The target is a Burkholderia protein, possibly a single domain of it, from the entry KY49.ctg7180000000025_quiver, whole genome shotgun sequence.

Target sequence: MHIDHLVRHPELVPTIAAWHHEQFGYLNPVVTLEQRVARLSQLTDDSLPLTFLALSDHGEAQGTASLVQSTLTHKHLGPWLSAVFVPPAHRGKGIASALSMRARIEASRMGHCKIFLFTPRNESLYARLGWRTMDTAQIGVTSVVVMEADTGA

Starting binder sequence: SETAFFERLLARFEALIKAGDADRALRIYHEYFSRLMASDPSTPDGKRRKEILREMSRQLLGLEQEA

Predicted complex (target, then binder):
Amino acid sequence: MHIDHLVRHPELVPTIAAWHHEQFGYLNPVVTLEQRVARLSQLTDDSLPLTFLALSDHGEAQGTASLVQSTLTHKHLGPWLSAVFVPPAHRGKGIASALSMRARIEASRMGHCKIFLFTPRNESLYARLGWRTMDTAQIGVTSVVVMEADTGA
Amino acid sequence: SETAFFERLLARFEALIKAGDADRALRIYHEYFSRLMASDPSTPDGKRRKEILREMSRQLLGLEQEA
Repeated sequence: MHIDHLVRHPELVPTIAAWHHEQFGYLNPVVTLEQRVARLSQLTDDSLPLTFLALSDHGEAQGTASLVQSTLTHKHLGPWLSAVFVPPAHRGKGIASALSMRARIEASRMGHCKIFLFTPRNESLYARLGWRTMDTAQIGVTSVVVMEADTGA
Repeated sequence: SETAFFERLLARFEALIKAGDADRALRIYHEYFSRLMASDPSTPDGKRRKEILREMSRQLLGLEQEA
């Protein structure tokens, strides 16, 4: 398993777009799959936003995460770890940990001292990875915690 | 021109995002997505309209997607 940029694997964009649509579509149900493909087709490997893949040795996508400049709340904070998903068949193998660490490394390389996230359900996971809760927020009808971590920059 | 219209639309979109009015920004994106996507990138005007779509799409990535 290794982490790479989605932009280097454009054949996997439809797969990641479908994951985003299925897993995060409830937060804004008007966004179409075609629009999610367009969002993921505009990426680079050197400036935000970034999207990462966890890849098996034979190129199977085993998880994804994004690093983005801004989110809907806390406009003064950034960057954000977002869109973290590991399919159930690949859970319990440290993939989410590896993806979150890659995002922290990239944020550090860009000169950011802090990285943020919001999550409705995974506070305990990220707490074990060294993130700490700093606030709460509302995204539509969904209550989330906001967490931060240091990047070592 | 049509490209000038979309330049003003991008400016309005960016102002709405900065103001936290994601609902109105998303409505702009939904309304004009197909026209922007259909632009011909082999012409300067079509290329610019594709760039406008790219910029809107970049600003929307991750806004509503939890960790």

Every structure and outcome here is a computed prediction, and none has been tested experimentally.

We begin with G20->V/L63->Y. Both sit in binder loops: G20 grazes the target's K75, while L63 rests against target T71 and L72 and hydrogen-bonds to T71 through its backbone. Once these changes are in the sequence, predicted affinity is much lower. The variant has no reliable placement on the target. Tyrosine may be too bulky here, or valine may restrict a loop that needs glycine's flexibility.

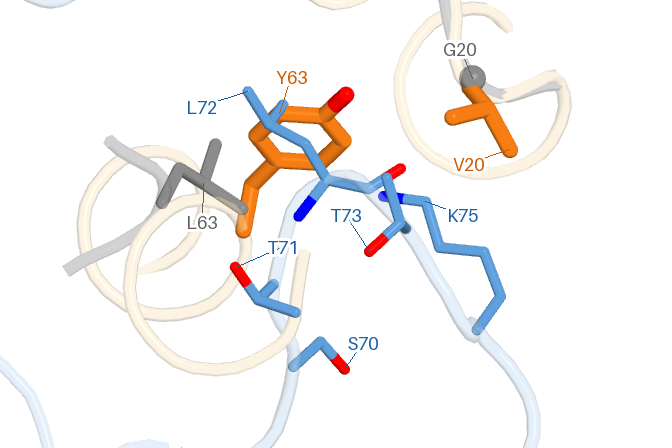
L63->Y/G20->V on the earlier pose, near target T71, L72 and K75, with old side chains gray, new ones orange and target residues blue. Each close-up shows one of several predicted models, with close polar atoms joined by dashes; the discussion ignores those that don't recur across predictions.

Back on the starting sequence, take L26->M/F33->S, both in the binder's second helix. L26 brushes target N28 and R39, and F33 lies against target E34, Q35 and A38. In the prediction, this binder falls far short of the parent sequence. Its position becomes uncertain. Losing the broad aromatic ring could matter, but we cannot separate the two changes.

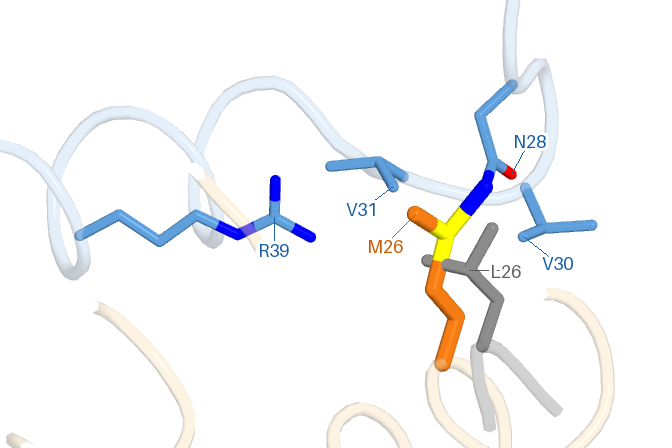
L26->M beside target N28, V30, V31 and R39.

Now consider G20->V/D23->E. The glycine lies at the edge of target K75, and D23, in the second helix, has no lasting target contact. This pair likely disfavors complex formation. No dependable arrangement emerges. Both variants containing valine 20 have lost ground, which casts suspicion on it without isolating it.

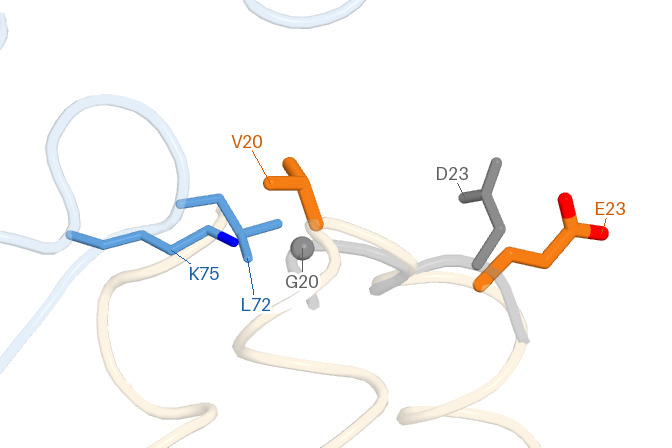
G20->V/D23->E with target L72 and K75.

In F33->Y/L60->W, the binder's F33 starts against target E34, Q35 and A38, and its L60, in the third helix, against target R39. With these changes in place, predicted binding is far weaker than for the parent sequence. The complex is poorly defined. Both side chains grow, so crowding against this target helix is a plausible cause.

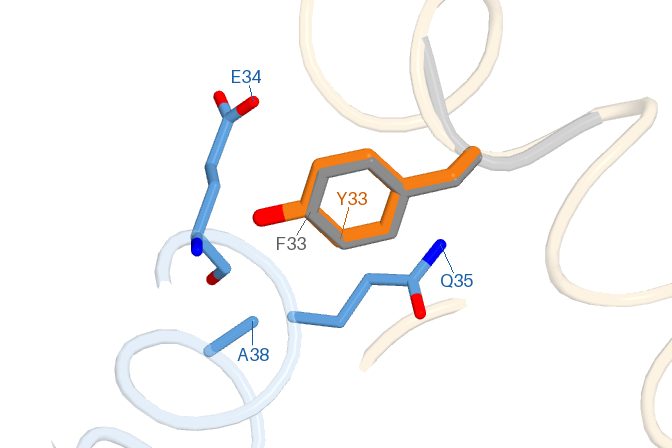
F33->Y on the earlier pose, with target E34, Q35 and A38.

L60->K/L63->K replaces the binder leucines that meet target R39 and target T71 and L72, respectively. When introduced, the lysines are predicted to impair binding severely. The binder finds no settled position. Perhaps lysine 60 is repelled by the arginine, or lysine 63 is a poor substitute for a hydrophobic partner to L72.

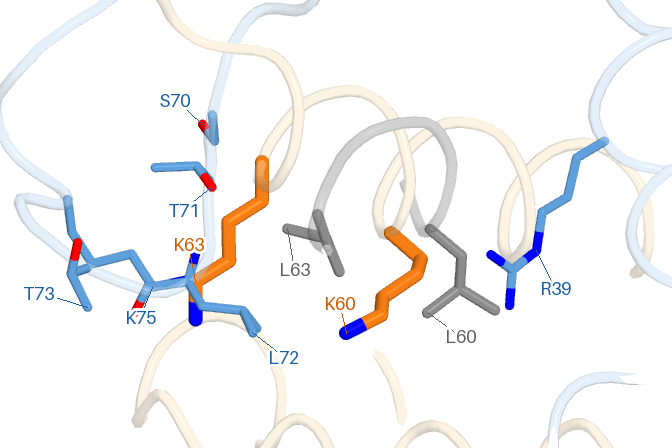
L63->K/L60->K on the earlier pose, near target R39, T71 and L72.

Next comes D23->E/S34->D, at two positions in the binder's second helix with no steady target contact. Once both are in the sequence, predicted affinity is higher, and this variant becomes the parent sequence. Neither new residue engages the target consistently. Elsewhere, binder L60 gains a backbone hydrogen bond to target R39, while binder H30 leaves target V31 and binder R58 leaves target P49. The benefit may be indirect, since the contacts offer no clear explanation.

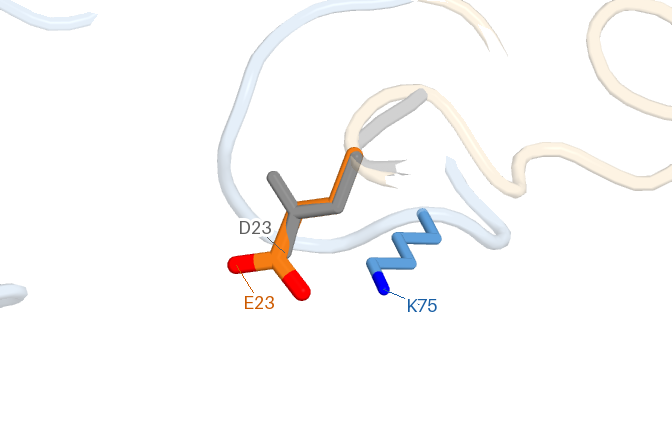
D23->E near target K75, with the old binder overlaid on the new pose.

On this new parent we try I17->F/D21->N, in the binder's first helix and the following loop. Neither original residue holds on to the target. The modelled binder underperforms the parent sequence. F17 makes no regular contact, and N21 just reaches target K75. Farther away, despite some new contacts, binder L63 loses its backbone bond with target L72, and binder E64 its salt bridge with target R39. A disturbed grip by the binder's tail may explain the decline.

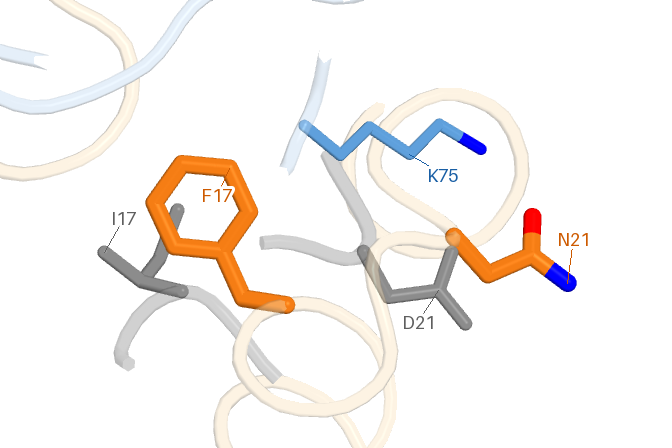
I17->F/D21->N with target K75.

M37->S/E64->W involves that tail directly. Binder E64 nestles against target L27, N28 and L72 and pairs with R39, while M37, in the second helix, touches target E34. These changes likely disfavor complex formation strongly. No trustworthy binding geometry remains. Tryptophan removes the negative charge and adds bulk, a reasonable suspect, although shortening M37 may contribute.

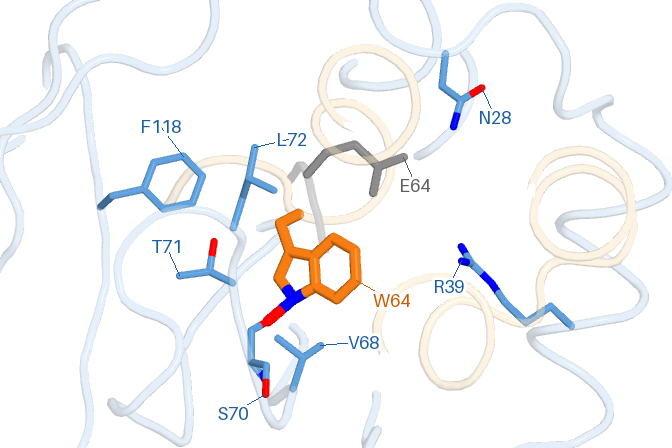
E64->W among target N28, R39, L72 and F118.

F33->S/M37->E alters the binder's phenylalanine against target E34, Q35 and A38, and its methionine against target E34. With the pair in place, predicted binding is about the same as for the parent sequence, which we keep. The binder shifts, however: S33 now skims target K75, and E37 has no stable partner. Contacts with target Q35 and A38 are lost, while binder E23 reaches target P49 and binder L26 reaches target S70. Apparently a different pose can compensate for losing the ring.

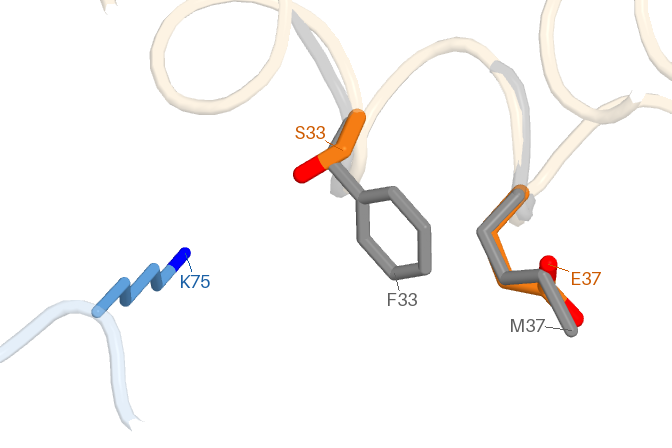
F33->S/M37->E near target K75, with the old binder overlaid on the new pose.

Turn to E55->Q/L61->I. Binder E55, in the third helix, has no steady partner, whereas L61, just past that helix, fits among target R39, L40, L43 and P49. When introduced, these changes impair predicted binding. Q55 stays uninvolved, and I61 keeps those neighbors except L40. Binder L63's backbone bond with target L72 and binder E64's salt bridge also go. Isoleucine branches closer to the backbone and may not reach as deeply into this hydrophobic patch.

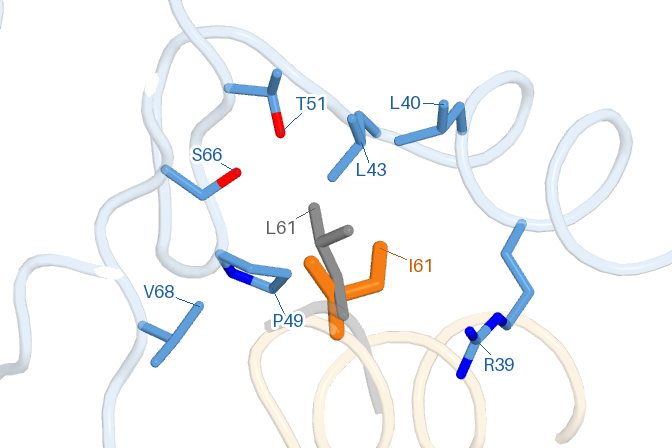
L61->I among target R39, L40, L43 and P49.

L63->A/E64->K changes adjacent tail residues, the leucine lying along target T71 and L72 and the glutamate paired with target R39. Once these are in the sequence, expected affinity is far lower. The binder cannot be placed with any certainty. Alanine gives up hydrophobic surface and lysine turns attraction to R39 into likely repulsion, so either could be responsible.

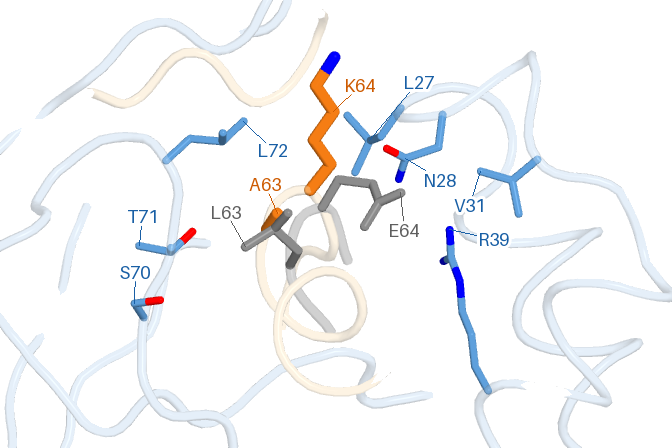
E64->K/L63->A with target N28, R39, T71 and L72.

With M37->W/L61->I, we revisit the binder methionine beside target E34 and the leucine among target R39, L40, L43 and P49. The computed result puts this binder well behind the parent sequence. W37 only grazes target Q42, and I61 again misses L40. Binder L60 loses its backbone bond to target R39, though binder E64 and Q65 pick up target R36. The repeated loss of L40 suggests that leucine's shape matters, and the bulky tryptophan may add a penalty.

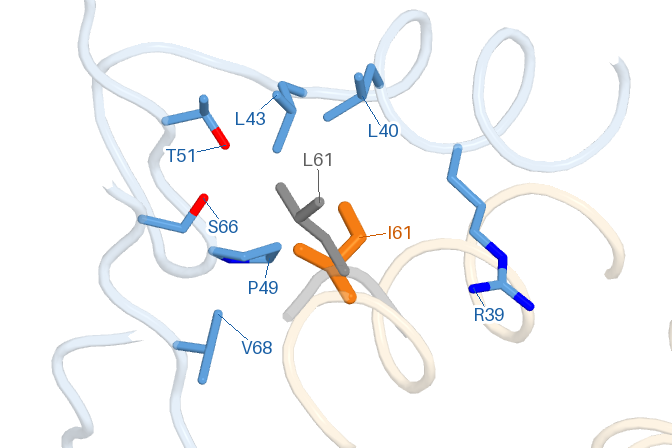
L61->I with target R39, L40, L43 and P49.

F33->L/L61->W changes the binder's ring against target E34, Q35 and A38, together with that same leucine. The combination likely works strongly against complex formation. The binder moves, leaving L33 against target P29 and W61 against target V31 and R39, away from L40, L43 and P49. Tryptophan may simply be too large for the leucine's site, though the change at 33 could also drive the move.

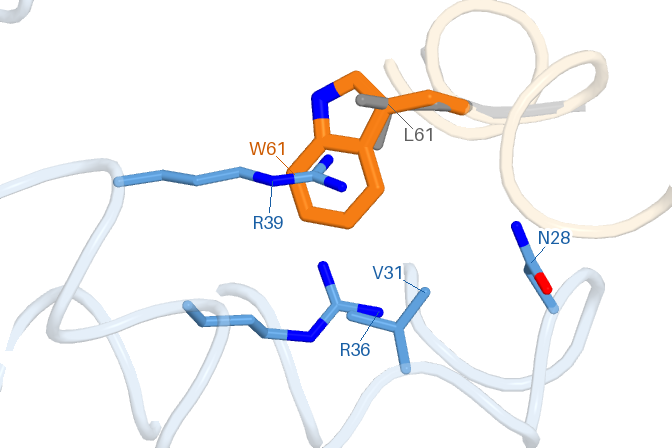
L61->W with target V31, R36 and R39, and the old binder overlaid on the new pose.

Now take R58->K/Q65->M. R58, in the binder's third helix, hydrogen-bonds to the backbone of target L48. Q65, in the tail, contacts target H20, F24 and A83, hydrogen-bonding to H20 and pairing backbones with A83. With these changes in place, modelled binding is weaker than for the parent sequence. K58 leans on target P49 without the bond to L48. M65 retains the same neighbors and backbone pairing, but loses the bond to H20. Similar size seems insufficient when polar bonds are sacrificed.

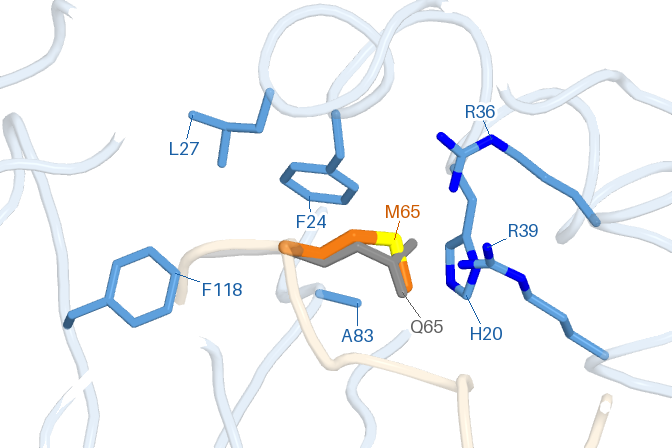
Q65->M with target H20, F24 and A83.

In I17->T/L63->I, binder I17 starts without a steady contact, while binder L63 touches and makes backbone bonds with target T71 and L72. When introduced, the pair is predicted to impair binding greatly. Both T17 and I63 touch target L72, but position 63 loses T71 and its backbone bonds. Binder L61 also slips from target L40, and binder Q65 loses close contact with target H20. Isoleucine's branching may misalign the tail, although threonine could also unsettle the first helix.

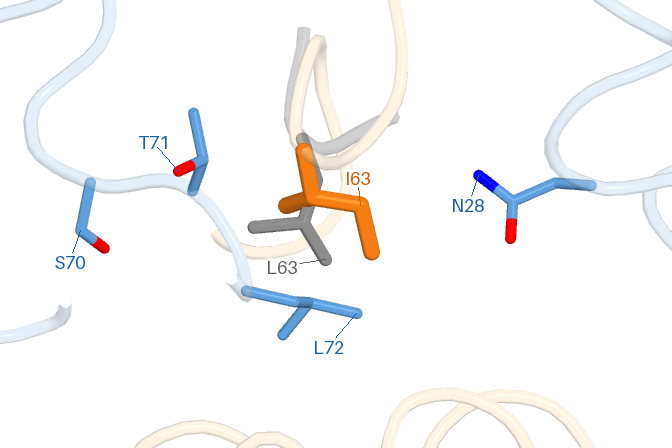
L63->I beside target S70, T71 and L72.

R58->E/E64->I replaces the binder arginine bonded to target L48's backbone and the glutamate paired with target R39. Once both are in the sequence, predicted affinity drops sharply. There is no credible docked arrangement. Glutamate cannot donate the arginine's hydrogen bond, and isoleucine cannot form a salt bridge, so both losses may count.

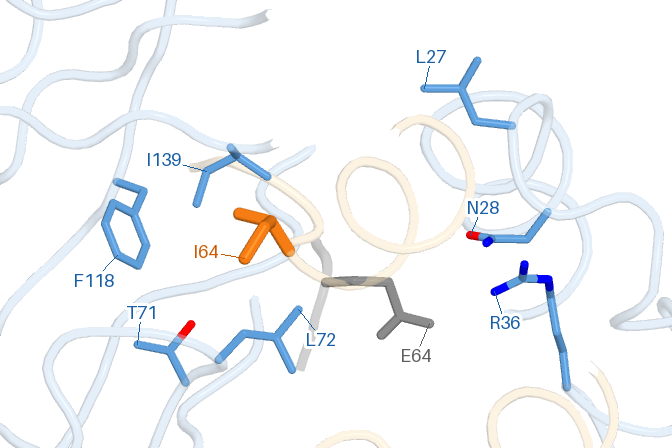
E64->I near target L27, N28, R36 and L72.

Consider D21->P/L26->M. D21, in the loop between the binder's first two helices, has no steady target contact, and binder L26 lightly touches target N28 and R39. In the prediction, this binder far outperforms the parent sequence, and we carry both changes forward. P21 stays off the target, while M26 settles against target L72. Binder L16 gains a backbone hydrogen bond to target K75, and binder R58 regains target P49. Proline may stiffen the loop in a useful shape while flexible methionine reaches a hydrophobic partner. Yet L26->M fared badly alongside F33->S on the starting sequence, so context appears to matter, and neither change earns the credit alone.

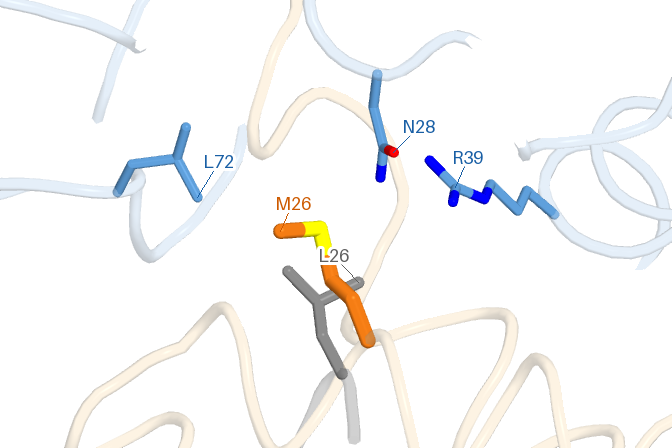
L26->M with target N28, R39 and L72.

That variant is the best overall, combining D21->P/D23->E/L26->M/S34->D, with a confidently modelled interface and much stronger predicted binding than the starting design.

Final binder sequence: SETAFFERLLARFEALIKAGPAERAMRIYHEYFDRLMASDPSTPDGKRRKEILREMSRQLLGLEQEA

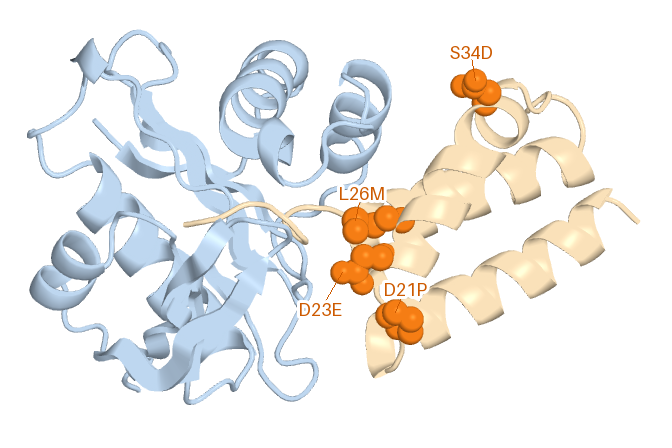
The whole final complex, with the target pale blue, the binder pale orange and side chains that differ from the start as orange spheres.

So what does this target want? The predictions favor preserving the binder's tail and the end of its third helix. That means leucine at 60 against target R39, at 61 against target L40, L43 and P49, and at 63 along target T71 and L72. They favor a negative charge at 64 for target R39, a hydrogen-bonding glutamine at 65 for target H20, and arginine at 58. Binder E66 and A67 were never varied, but appear central: E66 pairs with target R121, A67 fits among target L81, L117 and Y126, and both bond to the target's backbone.

Around that anchor, the predictions favor glycine at 20 and proline at 21, where the binder's nearby backbone meets target K75, together with methionine at 26 against target L72. Phenylalanine at 33 suits the pose against target E34, Q35 and A38, although an alternative pose manages without it. The acidic residues at 23 and 34 helped as a pair for unclear reasons, and binder D34 ends up near the like charge of target E34.

What the predictions discourage is large aromatics or isoleucine in place of the anchoring leucines, positive charge facing target R39, and loss of the tail's polar bonds. Since every variant carried two changes, these preferences for individual positions remain inferences.